# Side-chain replacements in a minibinder against a PadR family regulator

The target was a PadR family transcriptional regulator from Erysipelotrichales.

Target sequence: MIVNDRFFKFEMLILAILSQHDASSEELLASLQSQNILNIKEGQLLTSLYFFLESHLISKYDMYDDIYYHIEKSGLVRLDTLKRQYQQTTEAIEVILNHEK

Starting binder sequence: NSSEYKEEFEELLKEAEKKLKEFAQAAKGHKAAQKLARKIKRYIEDVKEFIKEIESEEEFRRLIKVAVEMFKDALERLAKILNQ

Predicted starting complex, target first:
Amino acid sequence: MIVNDRFFKFEMLILAILSQHDASSEELLASLQSQNILNIKEGQLLTSLYFFLESHLISKYDMYDDIYYHIEKSGLVRLDTLKRQYQQTTEAIEVILNHEK
Amino acid sequence: NSSEYKEEFEELLKEAEKKLKEFAQAAKGHKAAQKLARKIKRYIEDVKEFIKEIESEEEFRRLIKVAVEMFKDALERLAKILNQ
């Protein structure tokens, strides 16, 4: 509901990056901000990461004087679900926007 | 009461800022500790803006829970760096 509206906006993208490699919050922020249309603040990112930790979708460890995050199997399952939902949503939007002749 | 939950969170942030000031004094000359302290400070600043948009008691409580865990982890890590 309310939490979903705020955090799931970037949930799929954060999990997708972590599925490619472990990353610090600074590396995740840089990756997300490199997309000109994505504007995420570090506080939003950290809050999302700690929800993922609470839900056991990711884990954390110390490295290079920073905290690094690692996607767990449950996080990979969640990512797959989010990808499917994104595809279904995109298809529905295309149907509505595409006024068939 | 929604004002009571906001007061609780503001007290949490105030406590975190106080702890951060104590560690910042000790962090002079410690590059890694200064970097972490700045991250904690930025998180506090962002969360203060973020809570202005929160209207649900449930959302406040969840945010407080994860913020406490984030601060705990970060302050413990800062103390670890300073004890090296």

All structures and binding effects described here were predicted by computation, not measured in a laboratory.

## 1. D73S

The binder's Asp73, in helix 3, lay against the target's Tyr50, hydrogen-bonded to it and formed a salt bridge with the target's Lys60. Replacing it with serine was predicted to weaken binding. The variant could not be placed on the target with confidence, so its contacts were uncertain. Serine is short and uncharged, and losing the salt bridge was a plausible cause. The starting design remained the incumbent, the best design so far.

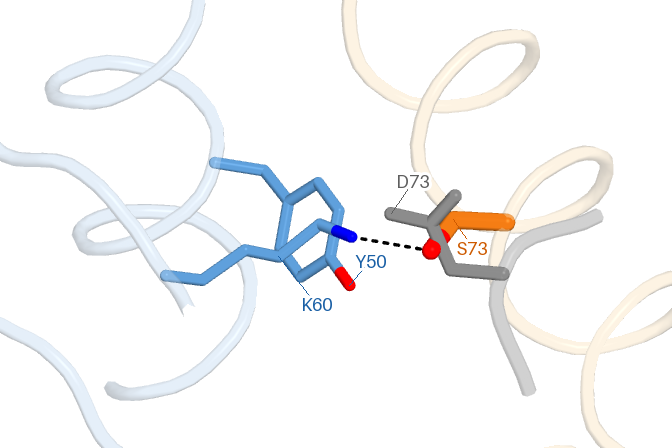
D73S beside the target's Tyr50 and Lys60, with the old side chain gray, the new one orange and target residues blue. Only one of the repeated predictions is pictured each time, with dashes for its possible hydrogen bonds; the description keeps to bonds found in a majority of the models.

## 2. M70L and D73E

This variant lengthened the acid that engaged the target's Tyr50 and Lys60, and also replaced the binder's Met70, which rested on the target's Leu46 and Tyr50. The modelled interaction got weaker, and both replacements were dropped.

Leu70 kept methionine's partners. Glu73 preserved the hydrogen bond and salt bridge but no longer lay against Tyr50, and the binder's Arg77 lost a hydrogen bond to the target's Asp66 backbone. Reach may have mattered as well as charge, though the leucine could equally have been responsible.

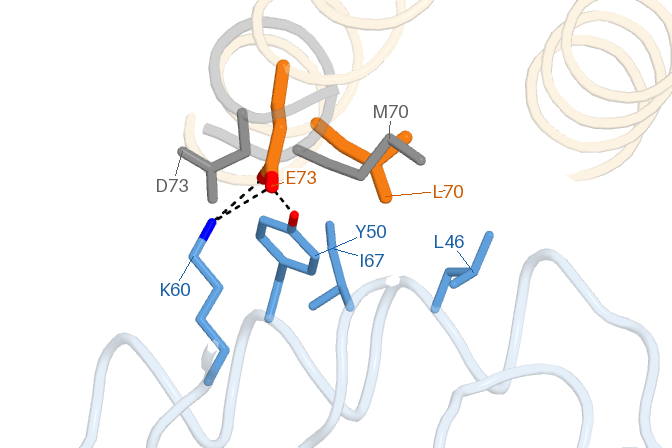
D73E and M70L with the target's Leu46, Tyr50, Lys60 and Ile67.

## 3. Y43W

In helix 2, the binder's Tyr43 covered the target's Gly43 and Leu46. The tryptophan variant was predicted to bind more tightly and became the incumbent.

Trp43 kept both contacts, extended to the target's Glu42 and hydrogen-bonded to it. The binder's Leu63 and Met70 gained contact with the target's Thr47, while its Lys39 took over from Lys35 in pairing with the target's Glu26. Glycine leaves room for a broad ring, and the indole probably filled that room while offering its NH as a donor.

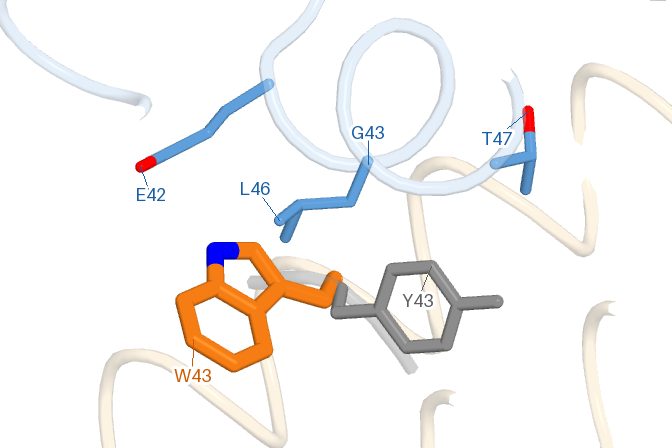
Y43W with the target's Glu42, Gly43, Leu46 and Thr47.

## 4. F9L and E58D

Neither the binder's Phe9, in helix 1, nor its Glu58, in helix 3, touched the target consistently. Together the replacements were computed to be favorable, and both were carried forward. Leu9 and Asp58 also stayed clear of the target, so the contacts did not explain the gain.

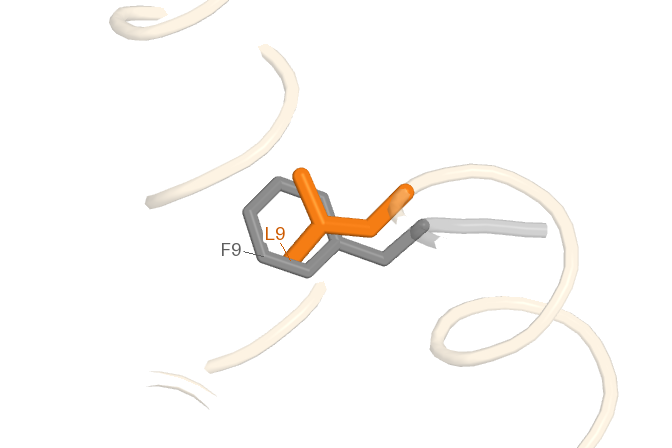
F9L, with no target residue near enough to be drawn.

## 5. E53Y and L63W

The binder's Glu53 made a backbone hydrogen bond to the target's Arg6, and its Leu63 sat against the target's Phe7 and Thr47. Making both aromatic was predicted to weaken binding greatly, so the incumbent stood.

Tyr53 only grazed Arg6. Trp63 added contact with the target's Phe51, but the binder's Glu69 and Met70 lost touch with the target's Tyr50 and Thr47, respectively. The larger ring may have displaced helix 3, although its effect could not be separated from the lost hydrogen bond.

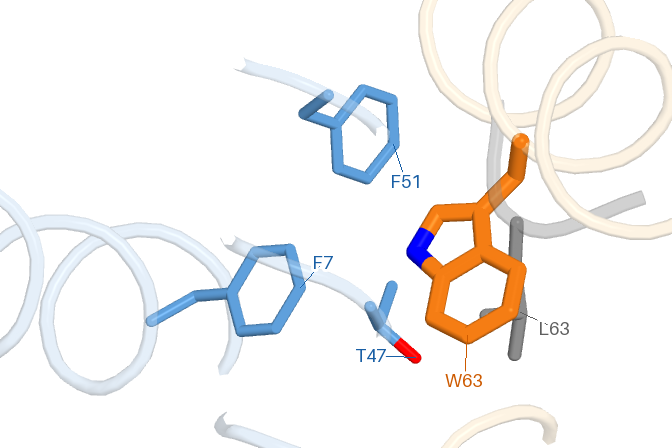
L63W with the target's Phe7, Thr47 and Phe51.

## 6. R42K

The binder's Arg42 had paired with the target's Glu42 in the starting design but had no lasting partner in the incumbent. With lysine, predicted binding was essentially unchanged, and arginine was retained. Lys42 merely brushed the target's Lys41. Exchanging one largely unengaged positive side chain for another apparently mattered little.

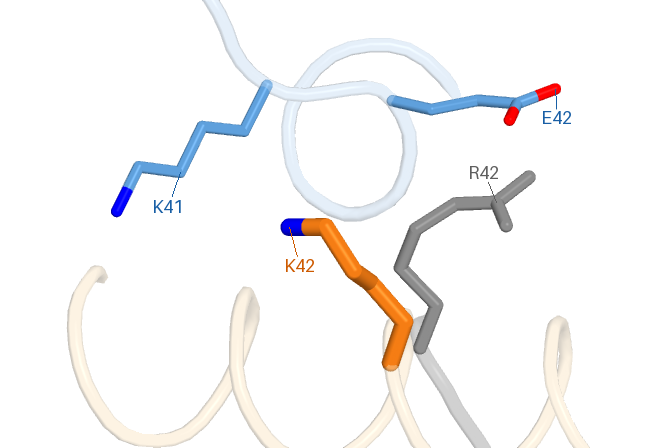
R42K near the target's Lys41 and Glu42.

## 7. N1H, S2N, F50I and M70I

The binder's Asn1 and Ser2 lay away from the interface. Its Phe50 touched the target's Phe7 and Gln44, and its Met70 touched the target's Leu46, Thr47 and Tyr50. With all four replaced, the modelled interaction got stronger, giving a new incumbent.

The terminal residues remained unengaged. Ile50 kept its predecessor's partners and added Thr47, whereas Ile70 kept only Leu46 and Tyr50. The binder's Leu63 and Val66 also drew away from Thr47, and Leu63 from Phe7. Compact, branched side chains may have fitted this surface better, but no single replacement could be credited.

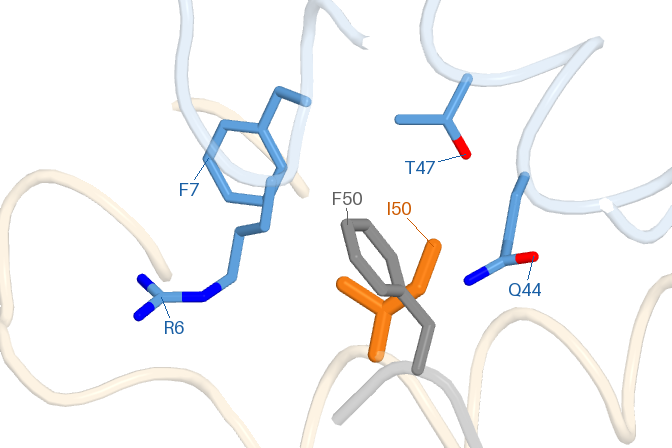
F50I with the target's Arg6, Phe7, Gln44 and Thr47.

## 8. E53L and V66A

The binder's Val66 nestled against the target's Tyr50 and Phe51, and its Glu53 still made the backbone hydrogen bond to the target's Arg6. This pair of replacements was computed to be strongly unfavorable and was discarded.

Leu53 kept the hydrogen bond and leaned on Arg6, and Ala66 still touched both rings. However, the binder's Trp43 lost the target's Glu42, and its Ile50 lost the target's Thr47. Alanine may have underfilled its site and let the binder shift. Removing an acid near Arg6 could also have contributed.

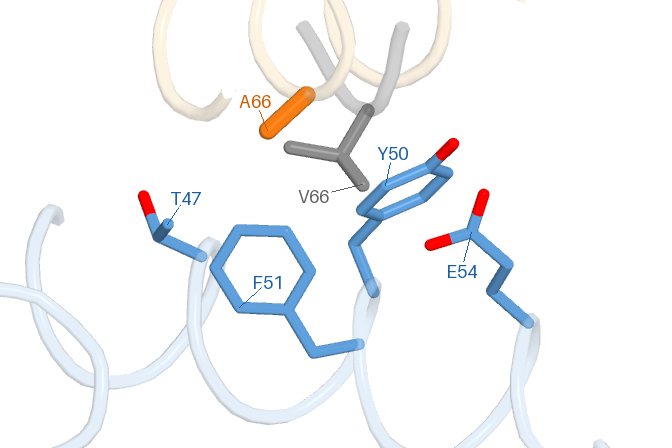
V66A with the target's Thr47, Tyr50, Phe51 and Glu54.

## 9. V66R

Here the binder's Val66 alone was replaced, at its seat on the target's Tyr50 and Phe51. The arginine variant was predicted to bind far more weakly, and valine stayed. No reliable bound arrangement emerged, so any explanation was tentative. A long, charged side chain was probably hard to accommodate in a snug, nonpolar site.

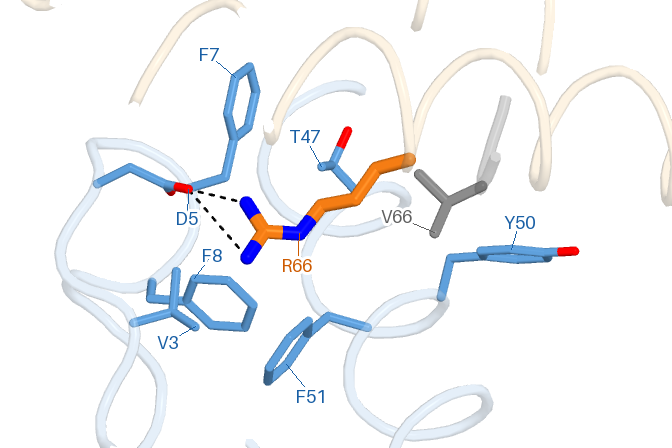
V66R with the target's Val3, Asp5, Phe7, Phe8, Thr47, Tyr50 and Phe51.

## 10. V66L

Leucine kept the binder's position 66 nonpolar while adding one carbon to the valine that met the target's Tyr50 and Phe51. The modelled interaction got much weaker, leaving the incumbent in place.

Leu66 touched the target's Phe8 and Phe51 but not Tyr50. The binder's Trp43 switched its hydrogen bond from the target's Glu42 to Thr47, and its Ile50 lost Thr47. Together with the alanine and arginine variants, this suggested that the site selected for valine's size and shape, and that hydrophobicity alone was insufficient.

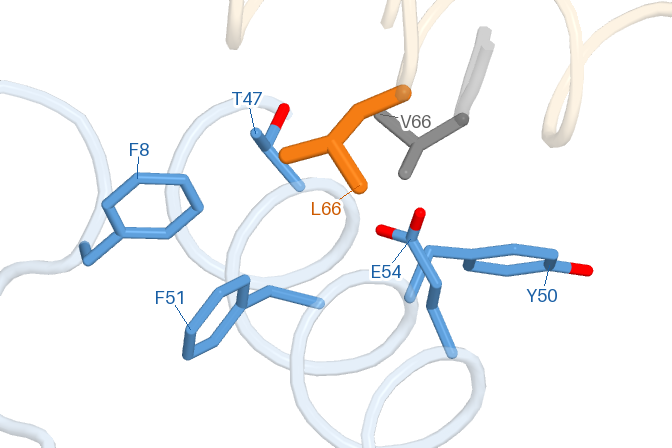
V66L with the target's Phe8, Thr47, Tyr50, Phe51 and Glu54.

## 11. I50L and K80V

The binder's Ile50 contacted the target's Phe7, Gln44 and Thr47, while its Lys80 only skimmed the target's Asp62. The two replacements were computed to be roughly neutral and were not adopted.

Leu50 kept only Phe7, and Val80 had no regular partner. The binder's Leu63 regained Phe7 and Thr47, and its Glu53 moved against the target's Arg6. These neighbors may have made up for the lost packing.

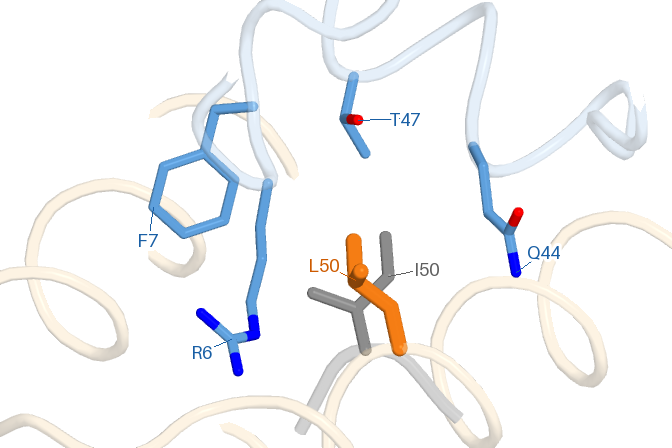
I50L with the target's Arg6, Phe7, Gln44 and Thr47.

## 12. I50V and R77V

This variant shortened the binder's Ile50, next to the target's Phe7, Gln44 and Thr47. It also replaced the binder's Arg77, which hydrogen-bonded to the target's Asp65 backbone, formed a salt bridge with Asp66 and lay along Asp66 and Ile67. The combination was predicted to weaken binding and was set aside.

Val50 retained only Phe7, Val77 retained only Ile67, and the binder's Trp43 lost the target's Glu42. Valine cannot supply arginine's charge or side-chain hydrogen bonds at this acidic patch, a likely cost, though reduced packing at position 50 may have added to it.

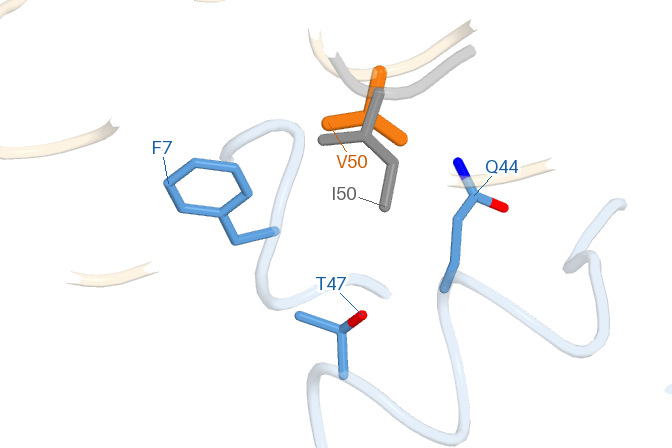
I50V with the target's Phe7, Gln44 and Thr47.

## 13. E55K and E76R

The binder's Glu55, in a loop, made glancing contact with the target's Arg6, and its Glu76 had no persistent target partner. Reversing both charges was predicted to strengthen binding, and this variant became the incumbent.

Lys55 remained marginal and Arg76 unengaged, while the binder's Asp73 gained contact with the target's Ile67. A more positive binder might have suited the target's acidic patches, but direct contacts explained little.

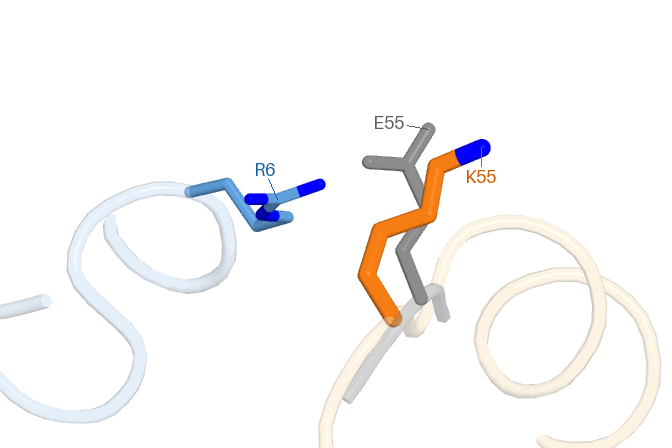
E55K near the target's Arg6.

## 14. I54L and E59K

The binder's Ile54 and Glu59 both rested against the target's Phe7, and Glu59 formed a salt bridge with the target's Arg6. Replacing them was computed to be unfavorable, so both original residues stayed.

Neither Leu54 nor Lys59 held on to the target. The binder's Glu53 lost its hydrogen bond to Arg6, and its Trp43 lost the target's Glu42. Lysine probably turned attraction to Arg6 into repulsion, although the leucine's share was unknown.

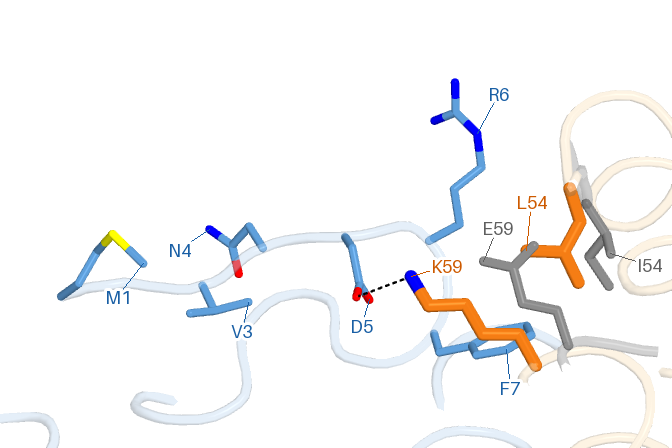
E59K and I54L with the target's Met1, Val3, Asn4, Asp5, Arg6 and Phe7.

## 15. E59I and L63Q

The binder's Glu59, partner of the target's Arg6 and Phe7, became nonpolar. Its Leu63, by then only lightly touching the target's Phe7, Thr47 and Phe51, became polar. Predicted binding was much weaker, and the incumbent held.

Ile59 kept Phe7 but could not form the salt bridge, and the binder's Glu53 again lost its hydrogen bond to Arg6. Gln63 made the same faint contacts as leucine. Both the missing charge and an amide in largely nonpolar surroundings were plausible penalties.

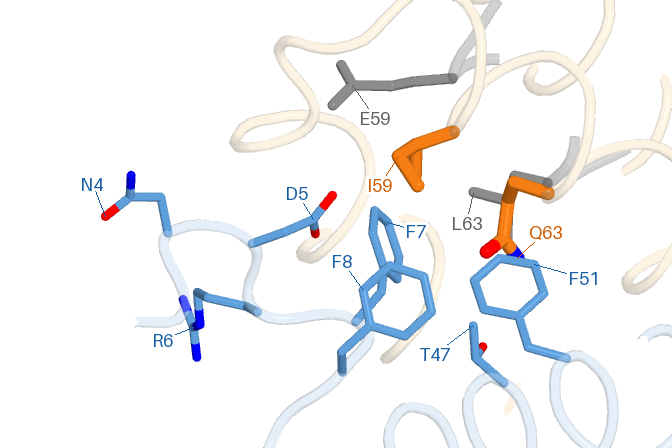
E59I and L63Q with the target's Asn4, Asp5, Arg6, Phe7, Phe8, Thr47 and Phe51.

## 16. E53A, E59D, K65R and I70V

The binder's Glu53 and Glu59 engaged the target's Arg6, with Glu59 also touching Phe7. Its Lys65 paired with the target's Glu54, and its Ile70 met the target's Leu46 and Tyr50. This variant was predicted to bind far more weakly and was not kept.

Ala53 touched Arg6 without the hydrogen bond. Asp59 lost the salt bridge and only brushed the target's Asn4 and Phe7. Arg65 preserved its pairing, Val70 lost Leu46, and the binder's Trp43 again left the target's Glu42. Aspartate may have been too short to reach Arg6, but simultaneous replacements obscured the cause.

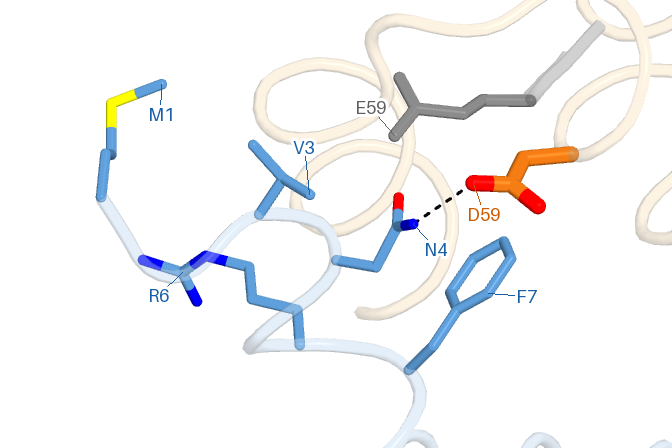
E59D with the target's Met1, Val3, Asn4, Arg6 and Phe7.

## What the target wanted from a binder

The best design was variant 13, which carried N1H, S2N, F9L, Y43W, F50I, E55K, E58D, M70I and E76R. It was predicted to bind far more tightly than the starting design, with a confidently modelled interface.

Final binder sequence: HNSEYKEELEELLKEAEKKLKEFAQAAKGHKAAQKLARKIKRWIEDVKEIIKEIKSEDEFRRLIKVAVEIFKDALRRLAKILNQ

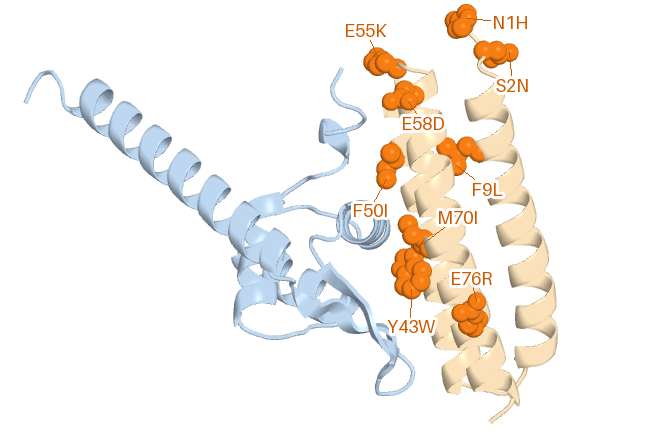
The final complex, with the target pale blue, the binder pale orange and side chains that differ from the start shown as orange spheres.

The predictions favored a closely fitted nonpolar center on binder helices 2 and 3. Tryptophan at 43, the only improvement isolated by a single replacement, covered the target's Leu46 and hydrogen-bonded to its Glu42. Valine at 66 fitted the target's Tyr50 and Phe51. Isoleucine served at 70, against the target's Leu46 and Tyr50, and at 50, against its Phe7, where leucine also appeared tolerable.

Around that center, the predictions favored complementary charges of suitable reach: aspartate at 73 for the target's Tyr50 and Lys60, glutamate at 59 for its Arg6, and arginine at 77 for its Asp65 and Asp66. The evidence for the last two came only from combined replacements. The binder's Lys39 and Lys65 also paired with the target's Glu26 and Glu54, and its Asp46 hydrogen-bonded to the target's Gly43 backbone.

The predictions argued most clearly against enlarging the binder's Val66 or trading its Asp73 for serine. Less directly, they disfavored shrinking Val66, replacing Glu53 or Glu59, putting a bulky or polar residue at 63, and changes that pulled Trp43 away from the target's Glu42.